# Mutating a nanobody against a Mycobacteriaceae XRE family transcriptional regulator

Target regulator: MTTTHAPTHAPADFAPIHPGEILLTEFLEPLGITQYRIAKAIGVPARRINEIVHGKRAITADTALRLSRALGLSDMFWVNMQAQYDADIARDHLAARLDAINNMVPINSGD

Starting nanobody: DVQLQASGGGSVQAGGSLRLSCVASQNILRNALSGWYRQVPGSQRERVALIWGEDLIYAGSVEGRFTISRDNAKNSIYLQMNNLKPEDSAVYYCRAIYGGSYWGQGTQVTVSS

Modelled complex:
């Protein structure tokens, strides 16, 4: 076993980070807001927040808007973050299938 | 594959200012949640400031004194640190979340009384 290699890259960071992890680590924990408090404040079941922060549930538009208001963010903050995450996951999963799709829009139809 | 290079640290007297820079090796910052964290020896890294689109998020301890900004043309984010205090002394790291998470090397900030 060799321990002489100094990593310049963090391979554990290849997987997309779920928006629920961002909610937990960058907002709730630093602000001292419990999952129960945020759930109560935005009028959703506490289990929904728990599943979101554990990466088991997507942040739907409804929940996203509520979270943005409670946390003083732009309405689209969580909506866009979830959409970016979903696209990243889908892109990783679809890879070659996407490359096989031909563009149906003519580029120079009068040619 | 994305590399972040942080710079701009140094020593300064309390009340002084420093500007940190972080440049990405690829043009990813338009679509990345990115920002700055700091770490004092023996503690976990703590969030200092984040930027996502038009949203700027600050730790309470630095609000009003620090300003995060992004220049997409230069593939860079910045942290302007004003009215520095000894408790701001730390190694500062930039981070970009673009799919995965990428971290820059640290840059030391030392504020003396």
């Amino acid at each position: 076993m060799t321990t002489t290699h100094a990593p310049t890259h963090a391979p554990a960071d290849f997987a997309p980070i779920h928006p629920g992890e961002i909610l937990l680590t960058e907002f709730l924990e630093p602000l001292g807001i419990t999952q129960y408090r945020i759930a109560k404040a935005i009028g959703v079941p506490a289990r929904r927040i728990n599943e979101i922060v554990h990466g088991k549930r997507a942040i739907t538009a409804d929940t996203a808007l509520r979270l943005s208001r409670a946390l003083g963010l732009s309405d689209m903050f969580w909506v866009n973050m979830q959409a970016q995450y979903d696209a990243d996951i889908a892109r990783d999963h679809l890879a070659a299938r996407l490359d096989a799709i031909n563009n149906m829009v003519p580029i120079n139809s009068g040619d | 594959d994305v590399q972040l290079q942080a710079s701009g640290g140094g020593s300064v007297q309390a009340g002084g200012s420093l500007r940190l820079s972080c440049v990405a090796s690829q043009n990813i910052l338009r679509n990345a949640l990115s920002g700055w964290y700091r770490q004092v020896p023996g503690s976990q890294r703590e969030r200092v400031a984040l930027i996502w689109g038009e949203d700027l998020i600050y730790a309470g301890s630095v609000e009003g004194r620090f300003t995060i900004s992004r220049d997409n043309a230069k593939n860079s984010i910045y942290l302007q640190m004003n009215n520095l205090k000894p408790e701001d002394s730390a190694v500062y790291y930039c981070r970009a979340i673009y799919g995965g998470s990428y971290w820059g090397q640290g840059t030391q900030v030392t504020v003396s009384s």

The site combined target helices with neighbouring loops. Target Glu26 formed a salt bridge with binder Arg95 and hydrogen bonds with binder Tyr37 and Arg47. The binder's CDR2 loop covered target Leu73, Ser74, Phe77, Asn80 and Met81, while CDR3 ran alongside target Ile17.

All structures and effects on binding described here were computed rather than measured. Numbering is sequential along each chain, not by an antibody scheme. Each step modified the running best, initially the starting nanobody.

## Step 1: p.Leu33Trp + p.Gly99Phe

With these mutations, the binder's predicted hold became far looser. Binder Leu33, in CDR1, had packed against target Ile22 and Met81, and binder Gly99 had shared a backbone hydrogen bond with target Ile17. No reliable pose emerged; the large rings may have crowded the interface.

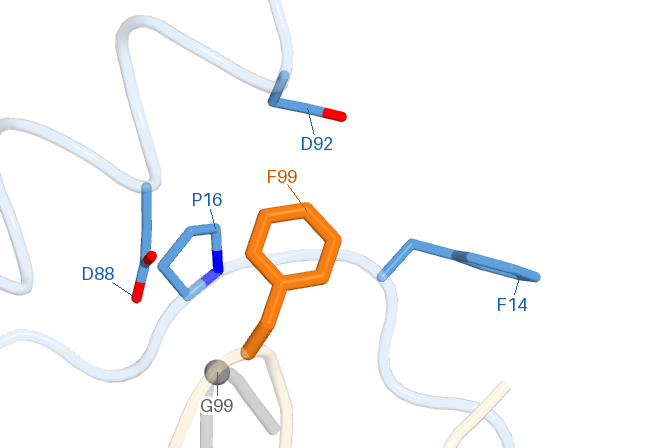
Binder p.Gly99Phe near target Phe14, Pro16, Asp88 and Asp92, with the old residue gray, the new orange and the target's blue. Only one of the repeated predictions is pictured each time, with dashes for its possible hydrogen bonds; the description keeps to bonds found in a majority of the models.

## Step 2: p.Gly99Ala + p.Gly100Glu

This pair hurt predicted binding. Both new residues only grazed the target loop, the pose shifted, and target Ile17 lost its backbone bond and its packing with binder Ile97. Replacing both flexible glycines with these residues may have reshaped CDR3.

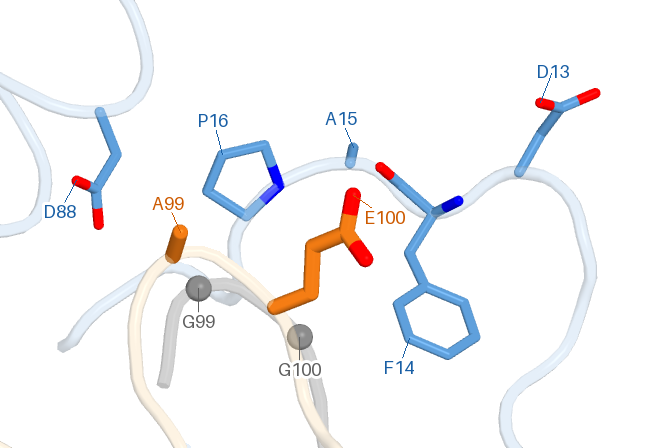
Binder p.Gly99Ala + p.Gly100Glu near target Phe14, Ala15 and Pro16.

## Step 3: p.Leu33Glu + p.Leu50Gln

Much weaker binding was computed for this variant, which could not be placed confidently. Binder Leu33 had met hydrophobic target side chains, and binder Leu50 had rested against target Glu26. Burying polar groups there, especially another acid, was probably costly.

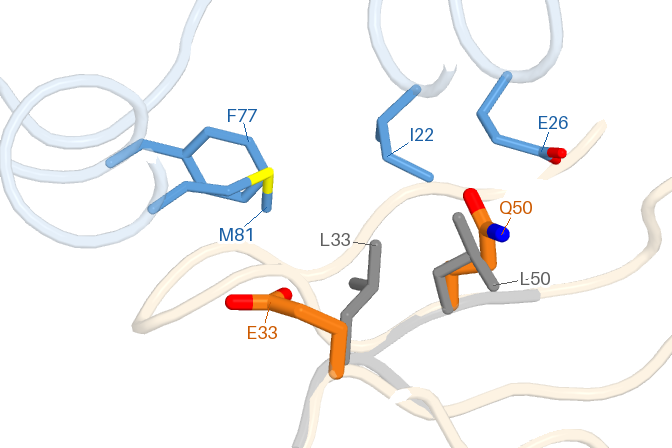
Binder p.Leu33Glu + p.Leu50Gln overlaid on the earlier pose, near target Ile22, Glu26 and Met81.

## Step 4: p.Asp55Glu + p.Ile97Ala

The modelled hold loosened. Binder Asp55 had hydrogen-bonded to both the backbone and side chain of target Ser74; the longer glutamate kept only the side-chain bond. Binder Ala97 scarcely reached target Ile17, whose backbone bond also vanished as the pose moved.

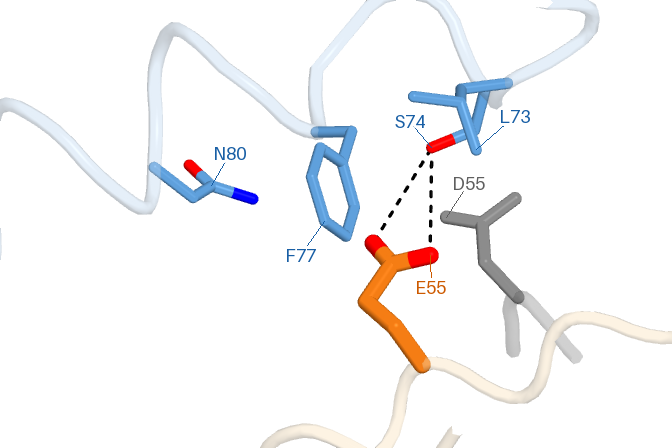
Binder p.Asp55Glu near target Leu73, Ser74 and Phe77.

## Step 5: p.Arg95Ala + p.Gly100Asn

These mutations badly hurt predicted binding and left no dependable pose. Alanine could not reproduce binder Arg95's salt bridge to target Glu26, whereas binder Gly100 had made little contact. The missing charge was a plausible cause, though it was not tested alone.

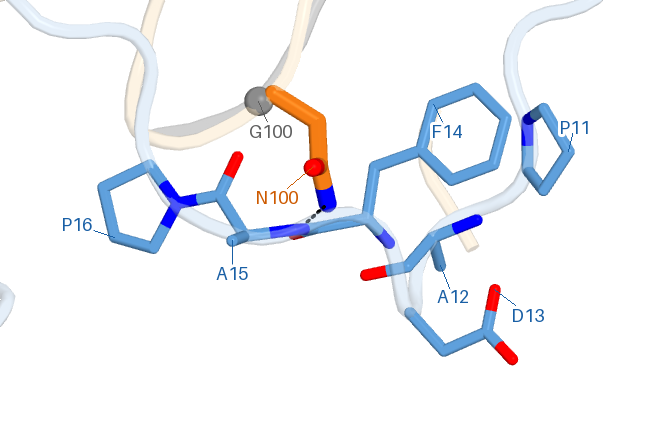
Binder p.Gly100Asn near target Asp13, Phe14 and Ala15.

## Step 6: p.Trp52Phe + p.Gly53Tyr

Tighter binding was computed for this pair, which became the running best. Binder Phe52 preserved tryptophan's packing against target Phe77, Asn80 and Met81, while binder Tyr53 reached Asn80 where glycine had lacked a steady contact. In the shifted pose, binder Glu54 hydrogen-bonded to target Ser74. Two moderate rings may have covered this helix better than a single large one.

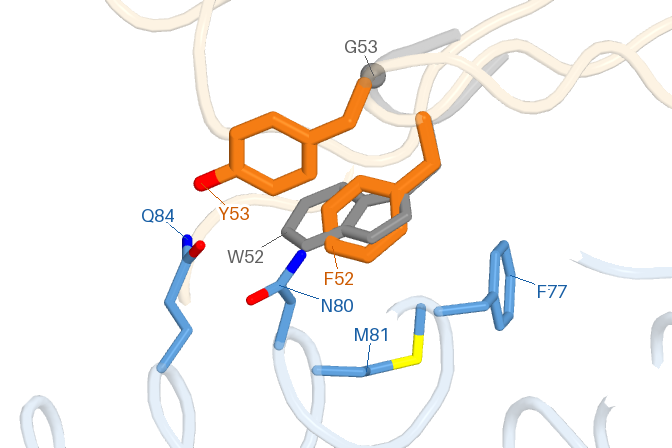
Binder p.Trp52Phe + p.Gly53Tyr near target Phe77, Asn80 and Met81.

## Step 7: p.Asn31Glu + p.Ile57Val

The predicted hold tightened, and both mutations were carried forward. Target Gln84, only brushed by binder Asn31, now hydrogen-bonded to binder Tyr53 and the Glu31 backbone, and packed against binder Phe52. Binder Val57 kept target Phe27 but released Leu73. Fuller engagement of Gln84's polar amide may have outweighed that loss.

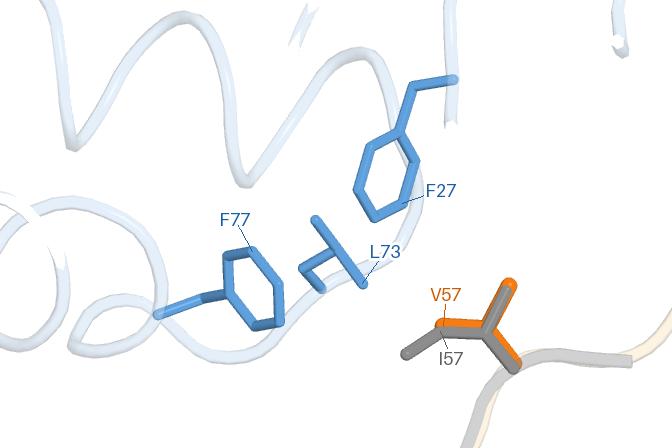
Binder p.Ile57Val near target Phe27, Leu73 and Phe77.

## Step 8: p.Val57Phe + p.Ser101His

This change sharply reduced predicted binding. Binder Phe57 retained target Phe27 and added Leu31. Binder His101 traded serine's backbone bond to target Thr8 for packing against target Phe14 and Ile17. These contacts did not readily explain so large a decline.

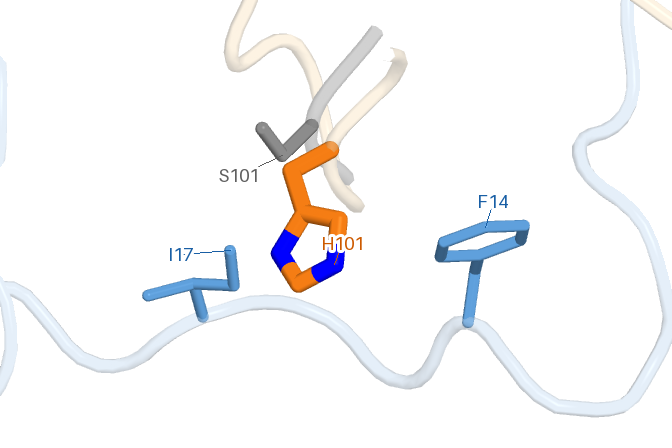
Binder p.Ser101His near target Phe14 and Ile17.

## Step 9: p.Phe52Tyr + p.Gly99Arg

Computed binding was tighter, making this the running best. Binder Tyr52 kept the ring's packing against target Phe77, Asn80 and Met81 and, with its added hydroxyl, gained hydrogen bonds to target Gln84 and the Met81 backbone.

Binder Arg99 preserved the backbone bond to target Ile17. It also lay against target Pro16 and Asp88, bonded to the Phe14 backbone and formed a salt bridge with Asp92. A long, positive side chain seemed suited to this acidic patch, although either mutation could have driven the gain.

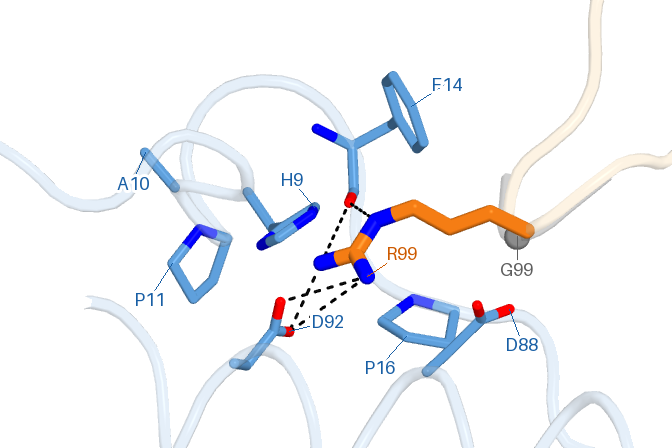
Binder p.Gly99Arg near target Phe14, Pro16, Asp88 and Asp92.

## Step 10: p.Glu31Ile + p.Tyr52Thr

The modelled hold became much looser. The pose moved, binder Ile31 lost the bond to target Gln84, and binder Thr52 retained only target Phe77. Threonine was probably too short to span the surface that tyrosine had covered.

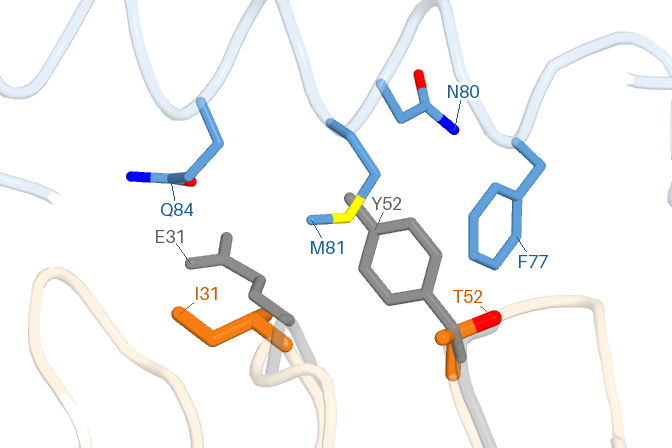
Binder p.Glu31Ile + p.Tyr52Thr near target Phe77, Met81 and Gln84.

## Step 11: p.Asp55Ser + p.Tyr98Pro

This pair hurt predicted binding. Binder Ser55 still bonded to target Ser74's side chain, but lost its backbone and the packing against target Leu73. Binder Tyr98 had lacked a steady contact, yet proline might have constrained the neighbouring CDR3 backbone.

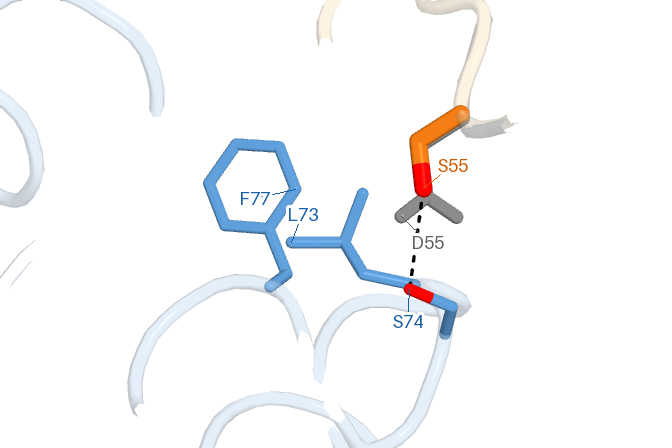
Binder p.Asp55Ser near target Leu73, Ser74 and Phe77.

## Step 12: p.Asp55Phe + p.Arg99Trp

Far weaker binding was computed, with no trustworthy pose. The bulky aromatics could not reproduce binder Asp55's hydrogen bonds to target Ser74 or binder Arg99's salt bridge to target Asp92, so two attachment points were probably disrupted together.

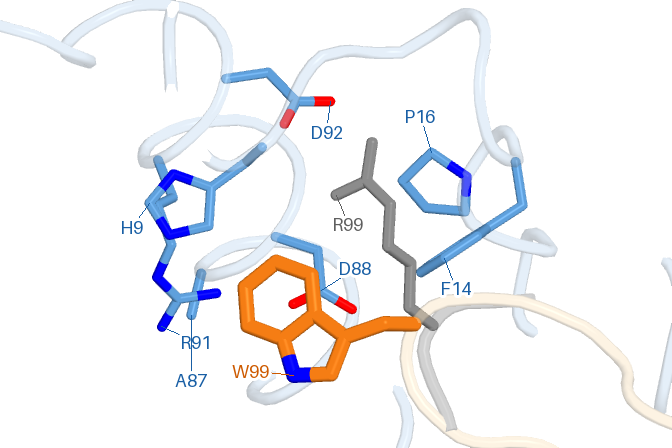
Binder p.Arg99Trp overlaid on the earlier pose, near target Pro16, Asp88 and Asp92.

## Step 13: p.Asp55Ala + p.Tyr102Ala

The predicted hold loosened. Binder Ala55 kept target Phe77 but lost the Ser74 bonds, while binder position 102 had no stable contact before or after. The pose shifted, adding some packing elsewhere but reducing it at target Glu26 and Met81, which suggested that the aspartate helped position the binder.

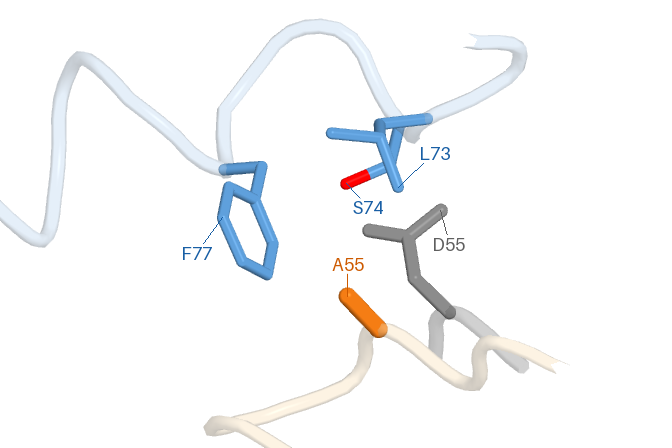
Binder p.Asp55Ala near target Leu73, Ser74 and Phe77.

## Step 14: p.Tyr52Leu + p.Ser101Met

These mutations greatly impaired predicted binding. Binder Leu52 held only target Phe77, and in the altered pose binder Leu33 left target Ile22 and Met81. New contacts, including binder Met101 against target Ile17 and Glu21, apparently could not compensate.

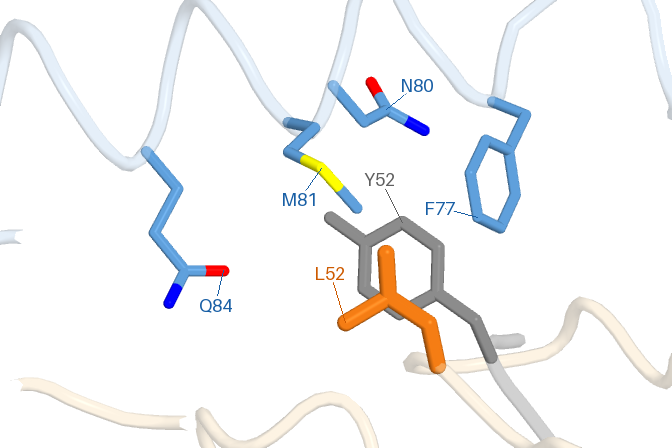
Binder p.Tyr52Leu near target Phe77, Asn80, Met81 and Gln84.

## Step 15: p.Tyr98Val + p.Tyr102Gln

Computed binding was essentially unaltered, so the running best stayed. Neither binder tyrosine had contacted the target steadily, which probably explained the tolerance. Binder Ile97 gained packing against target Ile22, while binder Arg99 lost it against target Asp88.

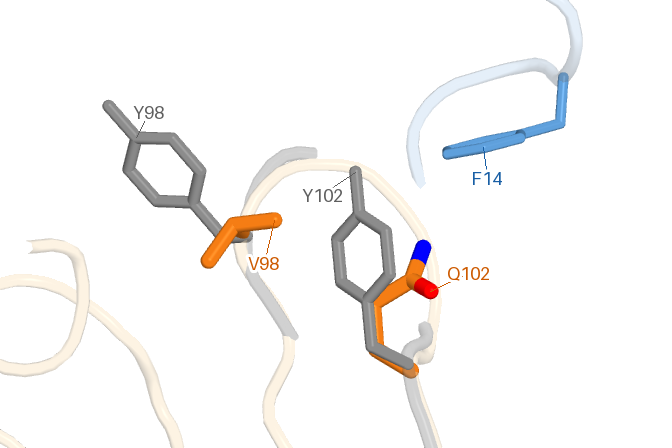
Binder p.Tyr98Val + p.Tyr102Gln with target Phe14.

## Step 16: p.Leu33Ile + p.Tyr52Asp

The modelled hold was far looser. Binder Ile33 lost target Ile22, and binder Asp52 kept only target Phe77. Binder Glu31 also lost its bond to target Gln84, and binder Tyr53 its packing against target Asn80, suggesting that the replaced residues had supported their neighbours.

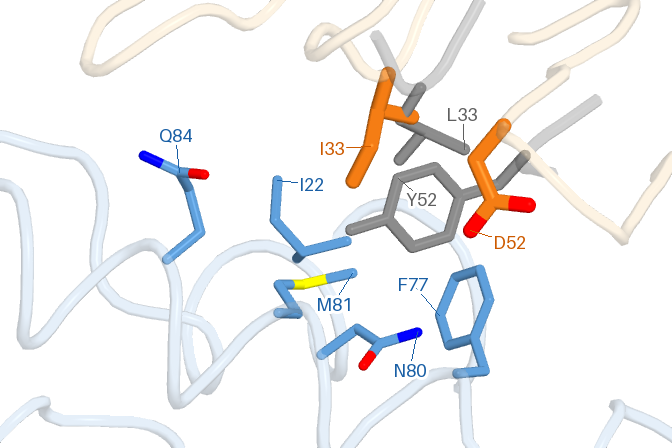
Binder p.Leu33Ile + p.Tyr52Asp near target Ile22, Phe77 and Met81.

## Step 17: p.Tyr52Asn + p.Arg99Asp

This change severely hurt predicted binding and gave no reliable pose. It removed the binder's ring from target Phe77 and Met81 and put an acid where arginine had met target Asp88 and Asp92, plausibly causing repulsion.

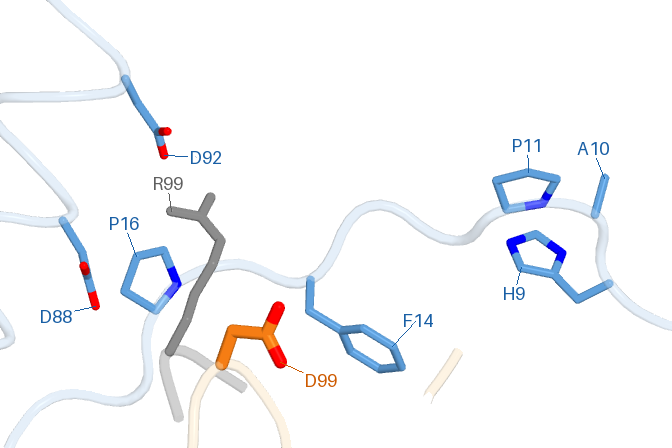
Binder p.Arg99Asp near target Pro16, Asp88 and Asp92.

## Step 18: p.Arg99Met + p.Gly100Ile

About equal binding was computed, and the pair was not adopted. Binder Met99 lost the salt bridge but kept the backbone bond to target Ile17 and packed against target Pro7 through Ala10 and Asp88. Binder Ile100 added target Pro11 and Phe14. This broader packing may have offset the missing charge.

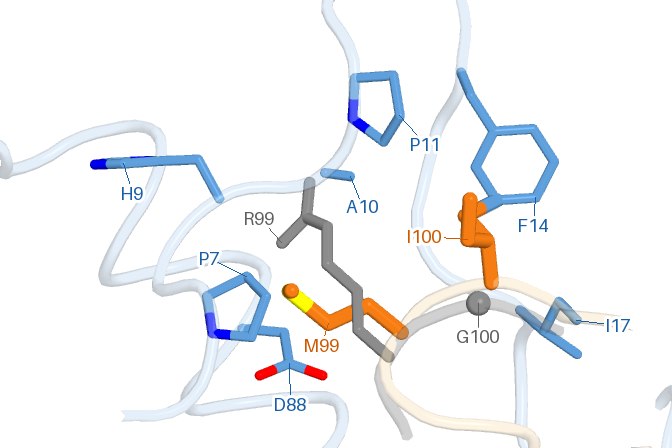
Binder p.Arg99Met + p.Gly100Ile near target Pro7, Pro11, Phe14 and Asp88.

## Step 19: p.Tyr52Trp + p.Arg99Gly

Restoring these starting residues made the predicted hold much looser. Binder Trp52 still packed but lacked tyrosine's hydrogen bonds, and both it and binder Tyr53 lost packing against target Asn80. Binder Gly99 kept only the backbone bond to target Ile17. Losses in both loops probably contributed.

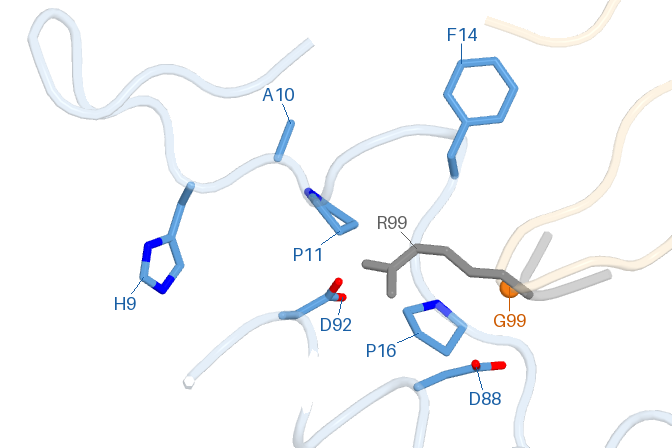
Binder p.Arg99Gly near target Phe14, Pro16, Asp88 and Asp92.

## The overall best: p.Asn31Glu + p.Trp52Tyr + p.Gly53Tyr + p.Ile57Val + p.Gly99Arg

The design from step 9 had a confidently modelled interface and far better predicted binding than the start.

Final nanobody: DVQLQASGGGSVQAGGSLRLSCVASQNILREALSGWYRQVPGSQRERVALIYYEDLVYAGSVEGRFTISRDNAKNSIYLQMNNLKPEDSAVYYCRAIYRGSYWGQGTQVTVSS

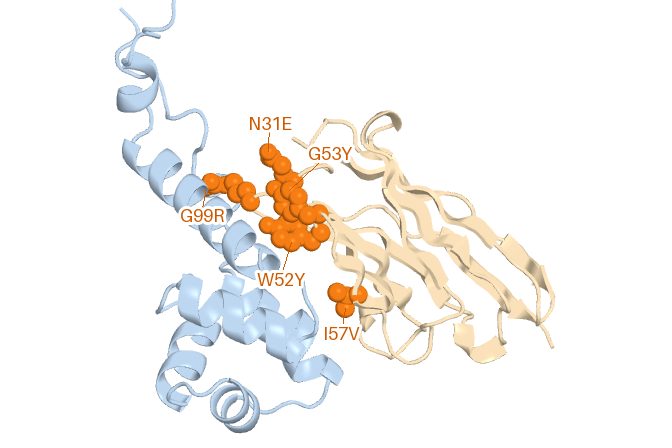
The final complex, with the target pale blue, the binder pale orange and the mutated side chains as orange spheres.

## What this target wants from a binder

The predictions favored tyrosine at binder position 52, combining ring packing over target Phe77, Asn80 and Met81 with hydrogen bonds, alongside binder Glu31, Tyr53 and Val57. They favored aspartate at binder position 55 for target Ser74, leucine at 33 for target Ile22 and Met81, and binder Tyr37, Arg47, Leu50 and Arg95 around target Glu26, although Tyr37 and Arg47 were never varied.

At binder position 99, they favored a long, flexible side chain with the backbone bond to target Ile17 intact: arginine, or methionine paired with binder Ile100. Binder positions 98 and 102 tolerated valine and glutamine.

Because mutations came in pairs, individual preferences remained inferences. With that caution, the predictions favored avoiding nonaromatic residues at binder position 52, aromatics or acids at 99, and replacements of binder Leu33, Asp55 or Arg95.